A helical minibinder against a response regulator, change by change

The starting design is a 93-residue minibinder modelled against a response regulator transcription factor from Gammaproteobacteria, possibly just one domain of that protein.

Target sequence: MATIHLLDDDTAVTNACAFLLESLGYDVKCWTQGADFLAQASLYQAGVVLLDMRMPVLDGQGVHDALRQCGSTLAVVFLTGHGDVPMAVEQMKRGAVDFLQKPVEAAHEKRESVSR

Starting binder sequence: SEDEEVIITVEELIEIAEEIIDEYEEELLEEAEEEDGEEIERIRSEFVMYRKIVKLFLRKKYGEPGDIIKVNLPKAIRIILLQAQIALYLLKQ

Folding the sequences together gives this model.
Amino acid sequence: MATIHLLDDDTAVTNACAFLLESLGYDVKCWTQGADFLAQASLYQAGVVLLDMRMPVLDGQGVHDALRQCGSTLAVVFLTGHGDVPMAVEQMKRGAVDFLQKPVEAAHEKRESVSR
Amino acid sequence: SEDEEVIITVEELIEIAEEIIDEYEEELLEEAEEEDGEEIERIRSEFVMYRKIVKLFLRKKYGEPGDIIKVNLPKAIRIILLQAQIALYLLKQ
Repeated sequence: MATIHLLDDDTAVTNACAFLLESLGYDVKCWTQGADFLAQASLYQAGVVLLDMRMPVLDGQGVHDALRQCGSTLAVVFLTGHGDVPMAVEQMKRGAVDFLQKPVEAAHEKRESVSR
Repeated sequence: SEDEEVIITVEELIEIAEEIIDEYEEELLEEAEEEDGEEIERIRSEFVMYRKIVKLFLRKKYGEPGDIIKVNLPKAIRIILLQAQIALYLLKQ
């Protein structure tokens, strides 16, 4: 089974999603910094990168650009926030295989105030 | 970082997560062709497993169902929604 690389700077996100994916039988590697991923991951093996668009220091676009420049064979799927669709479309043109728009809390807004 | 925490039971958080997962399962079943019984059965079977996994995650992270916890509920909901969305995407691949 191909490795799933999950890049997100929020460890609560990476922990929850890794738990899910590992329980479903996937081989998962988590990364909270793009530079660590680029330096340490197996960039030329079969795999998928679930790549958060917005991260500090080296964001998703920067990671994707670096993967393109080194000729990585990993399939890139972006995780985008609201308002990031134009950037996701740009990344599709630059070789990303897909993007997923991250959820909002709209289904539960009735129960509590929108938080910042 | 702990702003907007609420006091709920782990059972209540699990119920919220199950509602979210039920909505995604329903959406996927509505997209499936009614006569494709194999696809429908696969979706239902995979979502049984997915519900179990999320419930185990919440119990591991937060405690037993009767436990009372303080949680940033908007953030917990966002994470559960993201888990569901990733599962939905992978099931379609």

The binder's second helix lies against target Phe19, Leu20 and Leu24. Its third helix runs from a salt bridge with target Asp10, across a hydrophobic surface around target Cys17 and Leu21, to target Tyr26 and Asp98. Every structure here, and every gain, loss or tie, is a computational estimate rather than a measurement. All changes are to the binder, and each variant is made from the template, meaning the best design so far.

Judged against the starting template, the Glu19Asp and Gln83Leu variant has a looser predicted hold on the target. Position 19, in the first helix, has no steady contact either way. In the third helix, leucine still packs on target Ala16, Cys17 and Leu20 but cannot make glutamine's hydrogen bond to the Ala16 backbone. Binder Leu82 and Ile86 also lose target Cys17, so the branched side chain may disturb its neighbours' fit.

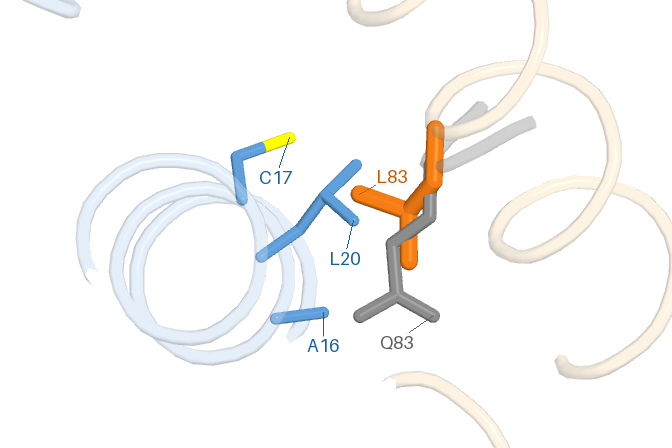
Gln83Leu beside target Ala16, Cys17 and Leu20, with the old side chain gray, the new one orange and target residues blue. In every panel, a dashed line is a polar contact in that particular model; the text follows the consensus of the predictions, so the two can differ.

With Glu19Pro applied, predicted binding is roughly maintained, and the template stays. Neither residue contacts the target steadily, while binder Arg78 loses a salt bridge to target Glu105 at no evident cost. Proline usually strains a helix, so the tie says little about how well this variant would fold.

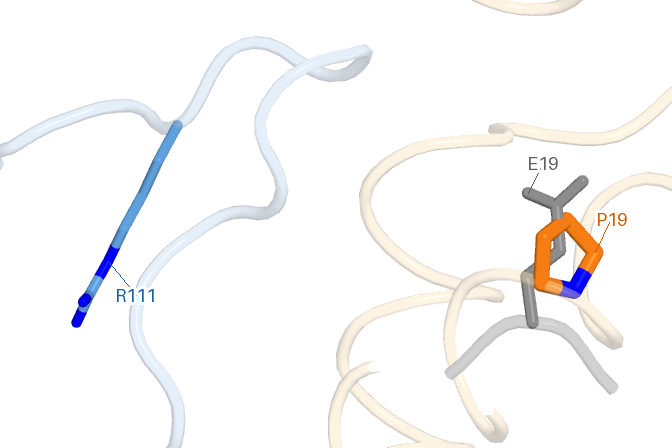
Glu19Pro with target Arg111.

With Ile16Gln and Lys75Asn together, affinity is expected to decrease. Ile16, in the first helix, only grazes target Arg111, and glutamine makes no steady contact. In the third helix, the short, neutral asparagine gives up lysine's salt bridge to target Asp10. The binder shifts, its Arg78 swings from target Glu105 to Asp10, and its Leu56 leaves target Phe19. The lost charge pair is a plausible cause, though the changes are not separated.

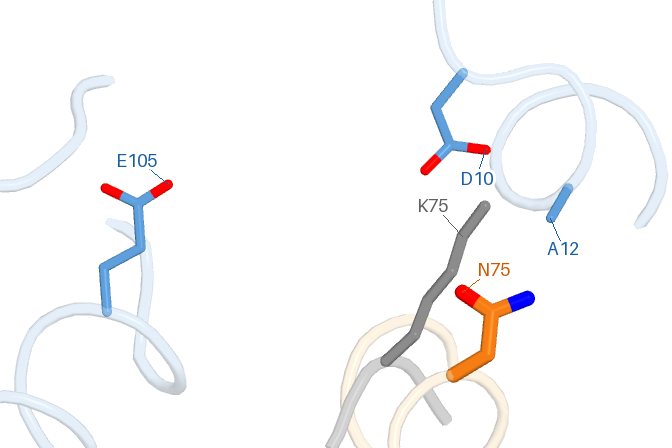
Lys75Asn with target Asp10, Ala12 and Glu105.

In this model, Phe57Tyr with Gln83Ala appears to leave the binder better at binding, and this becomes the template. In the second helix, tyrosine keeps target Ala16 and Phe19 and adds Leu20. Alanine gives up the backbone hydrogen bond and packs only on target Cys17. The pose shifts, bringing binder Gln85 onto target Pro103 and binder Ile86 onto target Leu79, although binder Ile53 loses some packing. That hydrogen bond is evidently dispensable, and a small residue at 83 may let the helix settle where leucine does not. Tyrosine could also deserve credit.

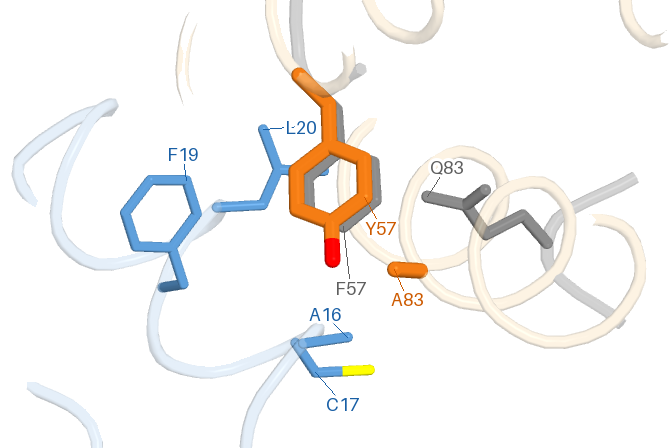
Phe57Tyr and Gln83Ala with target Ala16, Cys17, Phe19 and Leu20, the old binder laid onto the new pose.

Ile20Phe with Leu82Gln appears beneficial to predicted binding, and both are carried forward. In the first helix, Ile20 merely brushes target Ala107 and Arg111, whereas the larger ring packs on Ala107. In the third, Leu82 has only glancing contacts in this pose, and glutamine packs on target Lys102. The ring may supply missing reach and the amide may suit a partly polar loop, but their contributions cannot be told apart.

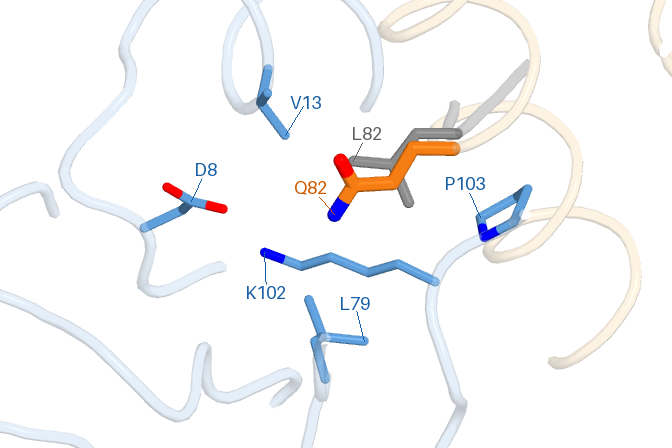
Leu82Gln with target Asp8, Val13, Leu79, Lys102 and Pro103.

Against that template, the Tyr50Phe variant's computed hold is firmer, and it takes over. This second-helix tyrosine scarcely reaches target Pro103. Phenylalanine packs on target Leu20 instead, and binder Met49 gains target Leu24. Removing the hydroxyl probably lets the ring sit among hydrophobic side chains without burying a polar group. Since the change comes alone, it earns the credit.

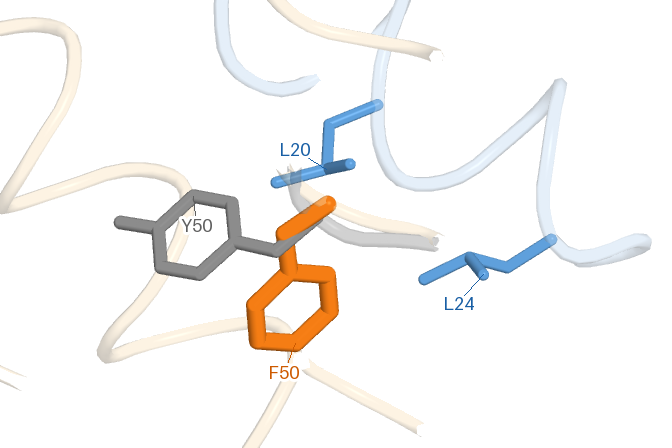
Tyr50Phe with target Leu20 and Leu24, the old binder laid onto the new pose.

With Leu56Asn and Ile86Phe applied, predicted binding is greatly reduced. Asparagine loses the second-helix leucine's packing on target Phe19. Phenylalanine at 86 keeps target Leu79 and trades Leu21 for Cys17, Leu50 and Leu100, while binder Gln82 loses target Lys102. Touching more residues need not mean fitting better: the ring may crowd the site, the uncovered target Phe19 may be costly, or both.

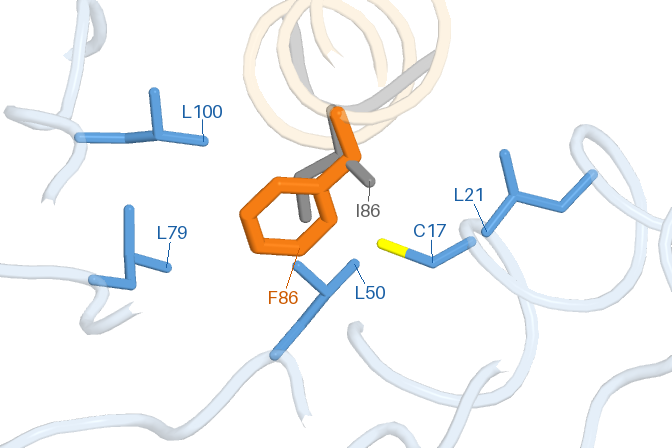
Ile86Phe with target Cys17, Leu21, Leu50, Leu79 and Leu100.

Given Arg78Glu and Tyr89Trp, both in the third helix, modelled affinity falls sharply. Arginine's long side chain packs on target Pro103 and Val104, whereas the shorter, oppositely charged glutamate only skims that loop. Tryptophan retains tyrosine's packing on target Val77, Asp98 and Leu100 and a hydrogen bond to Asp98, adding Val48 and Val97. Yet binder Phe50 loses target Leu20, and binder Ile53 and Leu56 lose target Phe19, suggesting that the pair unseats the second helix.

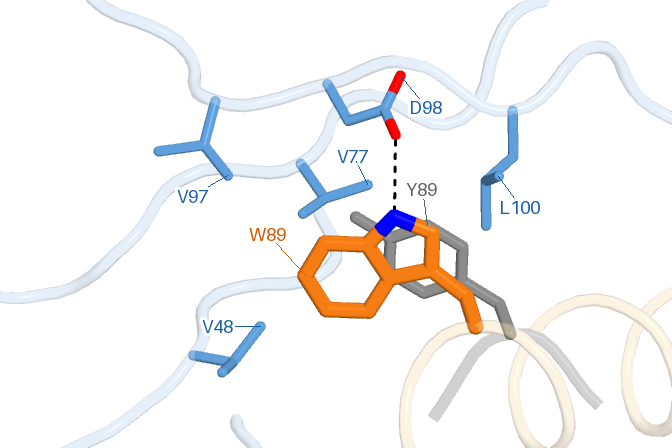
Tyr89Trp with target Val48, Val77, Val97, Asp98 and Leu100.

In the model, Lys70Thr with Leu91Gln leaves the binder worse at binding. Position 70 lies on a strand and has no steady target contact before or after. Near the end of the third helix, glutamine preserves the backbone hydrogen bond to target Tyr26 but loses leucine's packing on it. A hydrophobic side chain probably suits that aromatic neighbour better, though an indirect effect of threonine remains possible.

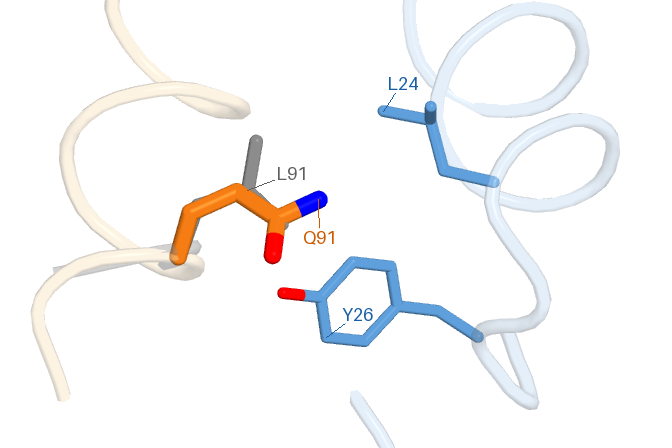
Leu91Gln with target Leu24 and Tyr26.

Phe20Tyr with Tyr57Ser appears strongly detrimental to computed binding. Tyrosine at 20 keeps the template's packing on target Ala107, Lys110 and Arg111 and adds hydrogen bonds to the backbone of Ala107 and Arg111. Serine, however, replaces a ring covering target Asn15, Ala16 and Phe19 with a small group touching only Leu20. Binder Met49, Phe50 and Ile53 lose packing too, so the missing ring is the likelier culprit.

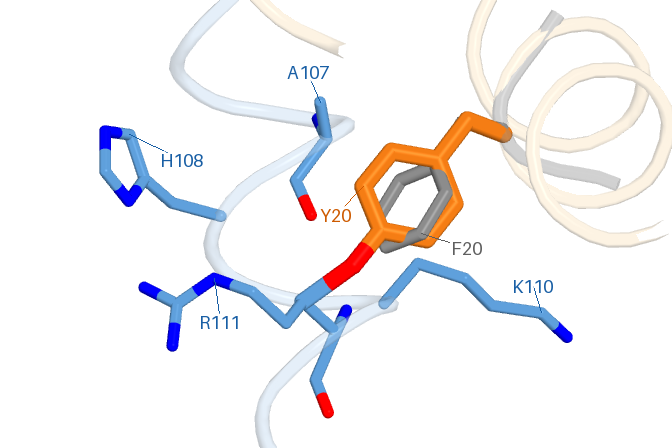
Phe20Tyr with target Ala107, His108, Lys110 and Arg111, the old binder laid onto the new pose.

Relative to the template, the Lys75Met and Tyr89Leu variant's predicted hold is far looser. Methionine lacks the charge to pair with target Asp10, and leucine lacks the hydroxyl to bond to target Asp98. The model cannot place this variant reliably, so its contacts are unknown. Losing polar anchors at both ends of the third helix is one possible explanation.

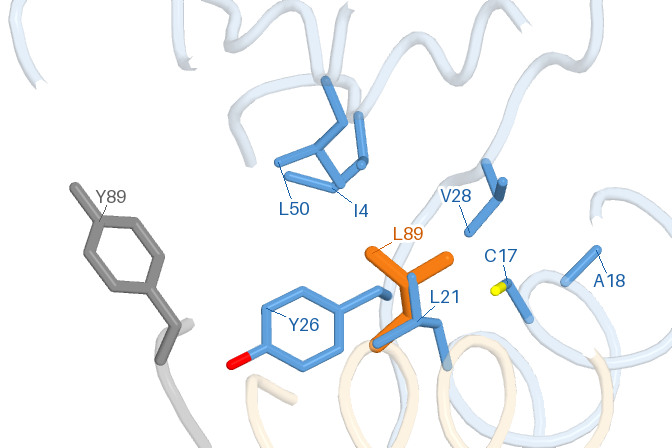
Tyr89Leu, the variant laid onto the earlier design's pose, with target Ile4, Cys17, Ala18, Leu21, Tyr26, Val28 and Leu50.

With Lys60Arg applied, modelled binding is maintained, and lysine stays. Both long, positive side chains pack on target Phe19 from the second helix and seem interchangeable. Binder Phe50 loses target Leu20 and binder Tyr57 loses target Asn15 without apparent penalty, a warning against resting an explanation on any single contact.

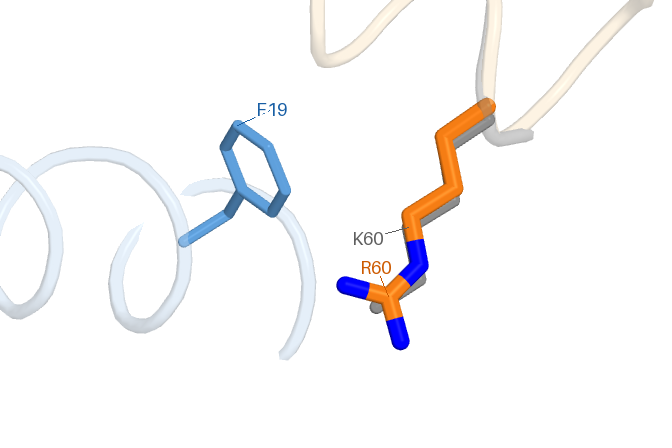
Lys60Arg with target Phe19.

With Phe20Arg and Tyr89Ala, affinity is predicted to decrease. Arginine leaves the ring's contacts for target Ala106, perhaps because its charge is unwelcome near target Lys110 and Arg111. Alanine keeps only target Leu100, giving up Val77 and the hydrogen bond to Asp98. Either loss could account for the result.

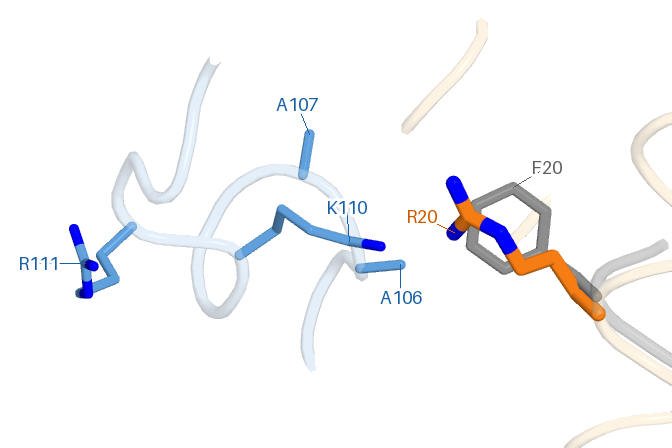
Phe20Arg with target Ala106, Ala107, Lys110 and Arg111.

In this model, Tyr57Trp leaves the binder no better or worse at binding, so tyrosine is retained. Tryptophan loses target Asn15 but still covers Ala16 and Phe19, and a few contacts appear elsewhere. Taken with the serine variant, this suggests that position 57 needs an aromatic surface more than a particular ring.

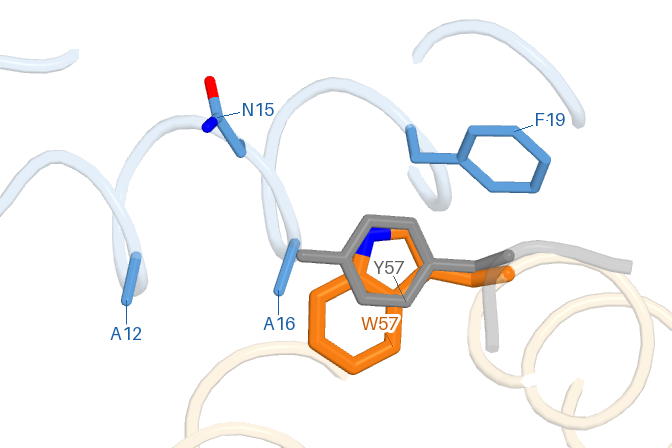
Tyr57Trp with target Ala12, Asn15, Ala16 and Phe19.

Arg78Gly with Leu90Tyr appears highly detrimental to predicted binding. Glycine loses the packing on target Pro103 and Val104 and tends to destabilize helices. Further along the third helix, tyrosine keeps target Ile4 and Tyr26 but exchanges Leu21 for Val48 and Leu50, while binder Ala87 loses target Leu20. A bulky ring with a hydroxyl may fit this hydrophobic pocket poorly, although glycine could be equally responsible.

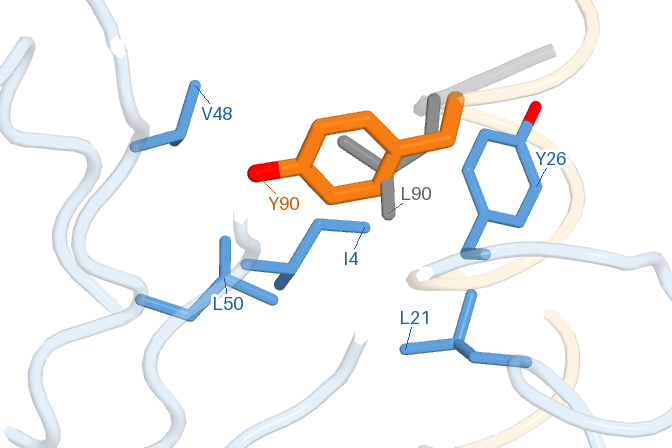
Leu90Tyr with target Ile4, Leu21, Tyr26, Val48 and Leu50.

Compared with the template, the Ile53Thr and Gln82Trp variant has a looser computed hold. The smaller, more polar threonine keeps target Phe19 and Leu20 but loses Ser23 and Leu24. Tryptophan extends glutamine's contacts with target Lys102 and Pro103 to Leu79, Leu100 and Gln101, yet binder Leu81 loses target Pro103 and binder Ile86 loses target Leu21. The large ring may gain its contacts at its neighbours' expense.

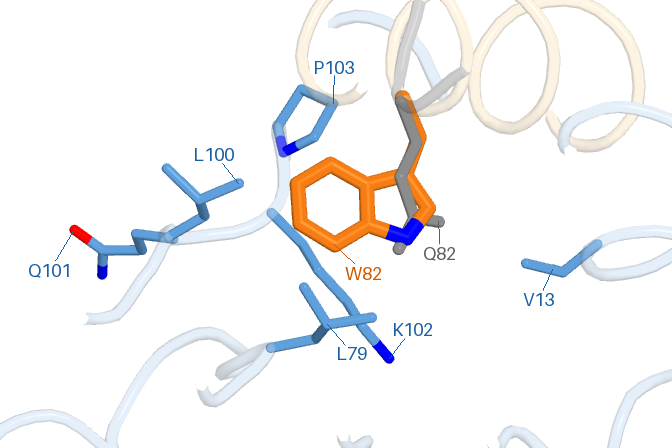
Gln82Trp with target Val13, Leu79, Leu100, Gln101, Lys102 and Pro103.

With Met49Trp and Leu90Phe applied, binding is expected to be reduced. In the second helix, tryptophan adds target Ser23 to methionine's contact with Leu24. Phenylalanine keeps leucine's partners and adds target Val48 and Leu50. Meanwhile binder Ile53 loses target Leu24, and binder Leu91 loses its backbone hydrogen bond to target Tyr26. Extra bulk may again displace useful contacts, though neither change is isolated.

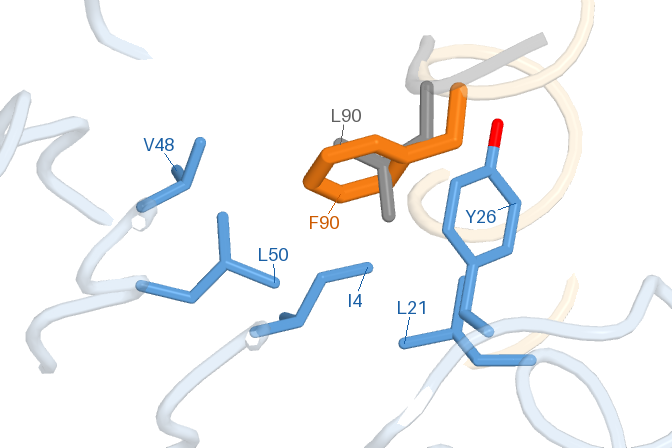
Leu90Phe with target Ile4, Leu21, Tyr26, Val48 and Leu50.

The best design overall carries Ile20Phe, Tyr50Phe, Phe57Tyr, Leu82Gln and Gln83Ala. It is predicted to bind far better than the start, with a confidently modelled interface.

Final binder sequence: SEDEEVIITVEELIEIAEEFIDEYEEELLEEAEEEDGEEIERIRSEFVMFRKIVKLYLRKKYGEPGDIIKVNLPKAIRIILQAAQIALYLLKQ

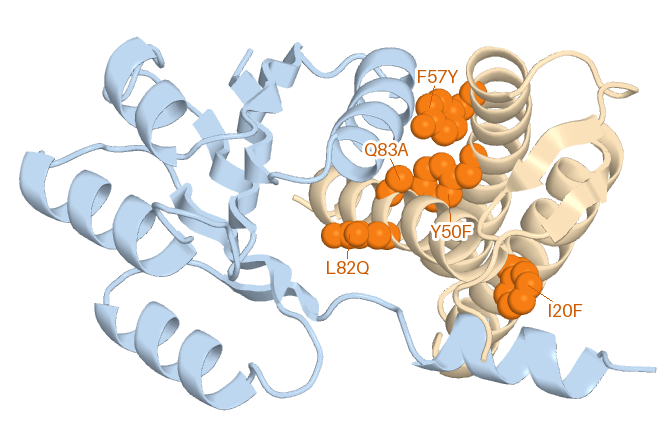
The final complex, with the target pale blue, the binder pale orange and side chains that differ from the start as orange spheres.

For this target, the predictions favor hydrophobic cover over its Phe19, Leu20 and Leu24, supplied by binder Met49, Phe50, Ile53, Leu56 and an aromatic residue at 57, with lysine or arginine at 60. Along the binder's third helix, they favor a small residue at 83, glutamine at 82, and aliphatic side chains at 86, 90 and 91 around target Leu21 and Tyr26. Binder Lys75 pairs with target Asp10, binder Arg78 lies along target Pro103 and Val104, and binder Tyr89 packs against and bonds to target Asp98. Binder Phe20 adds a first-helix contact around target Ala107.

The predictions argue against large rings at binder positions 82, 86 and 90, small or polar replacements facing target Phe19, and giving up the positive side chains at binder positions 75 and 78. Most of this evidence comes from paired changes, so each preference is tentative, but together they point to side chains that fit without displacing their neighbours.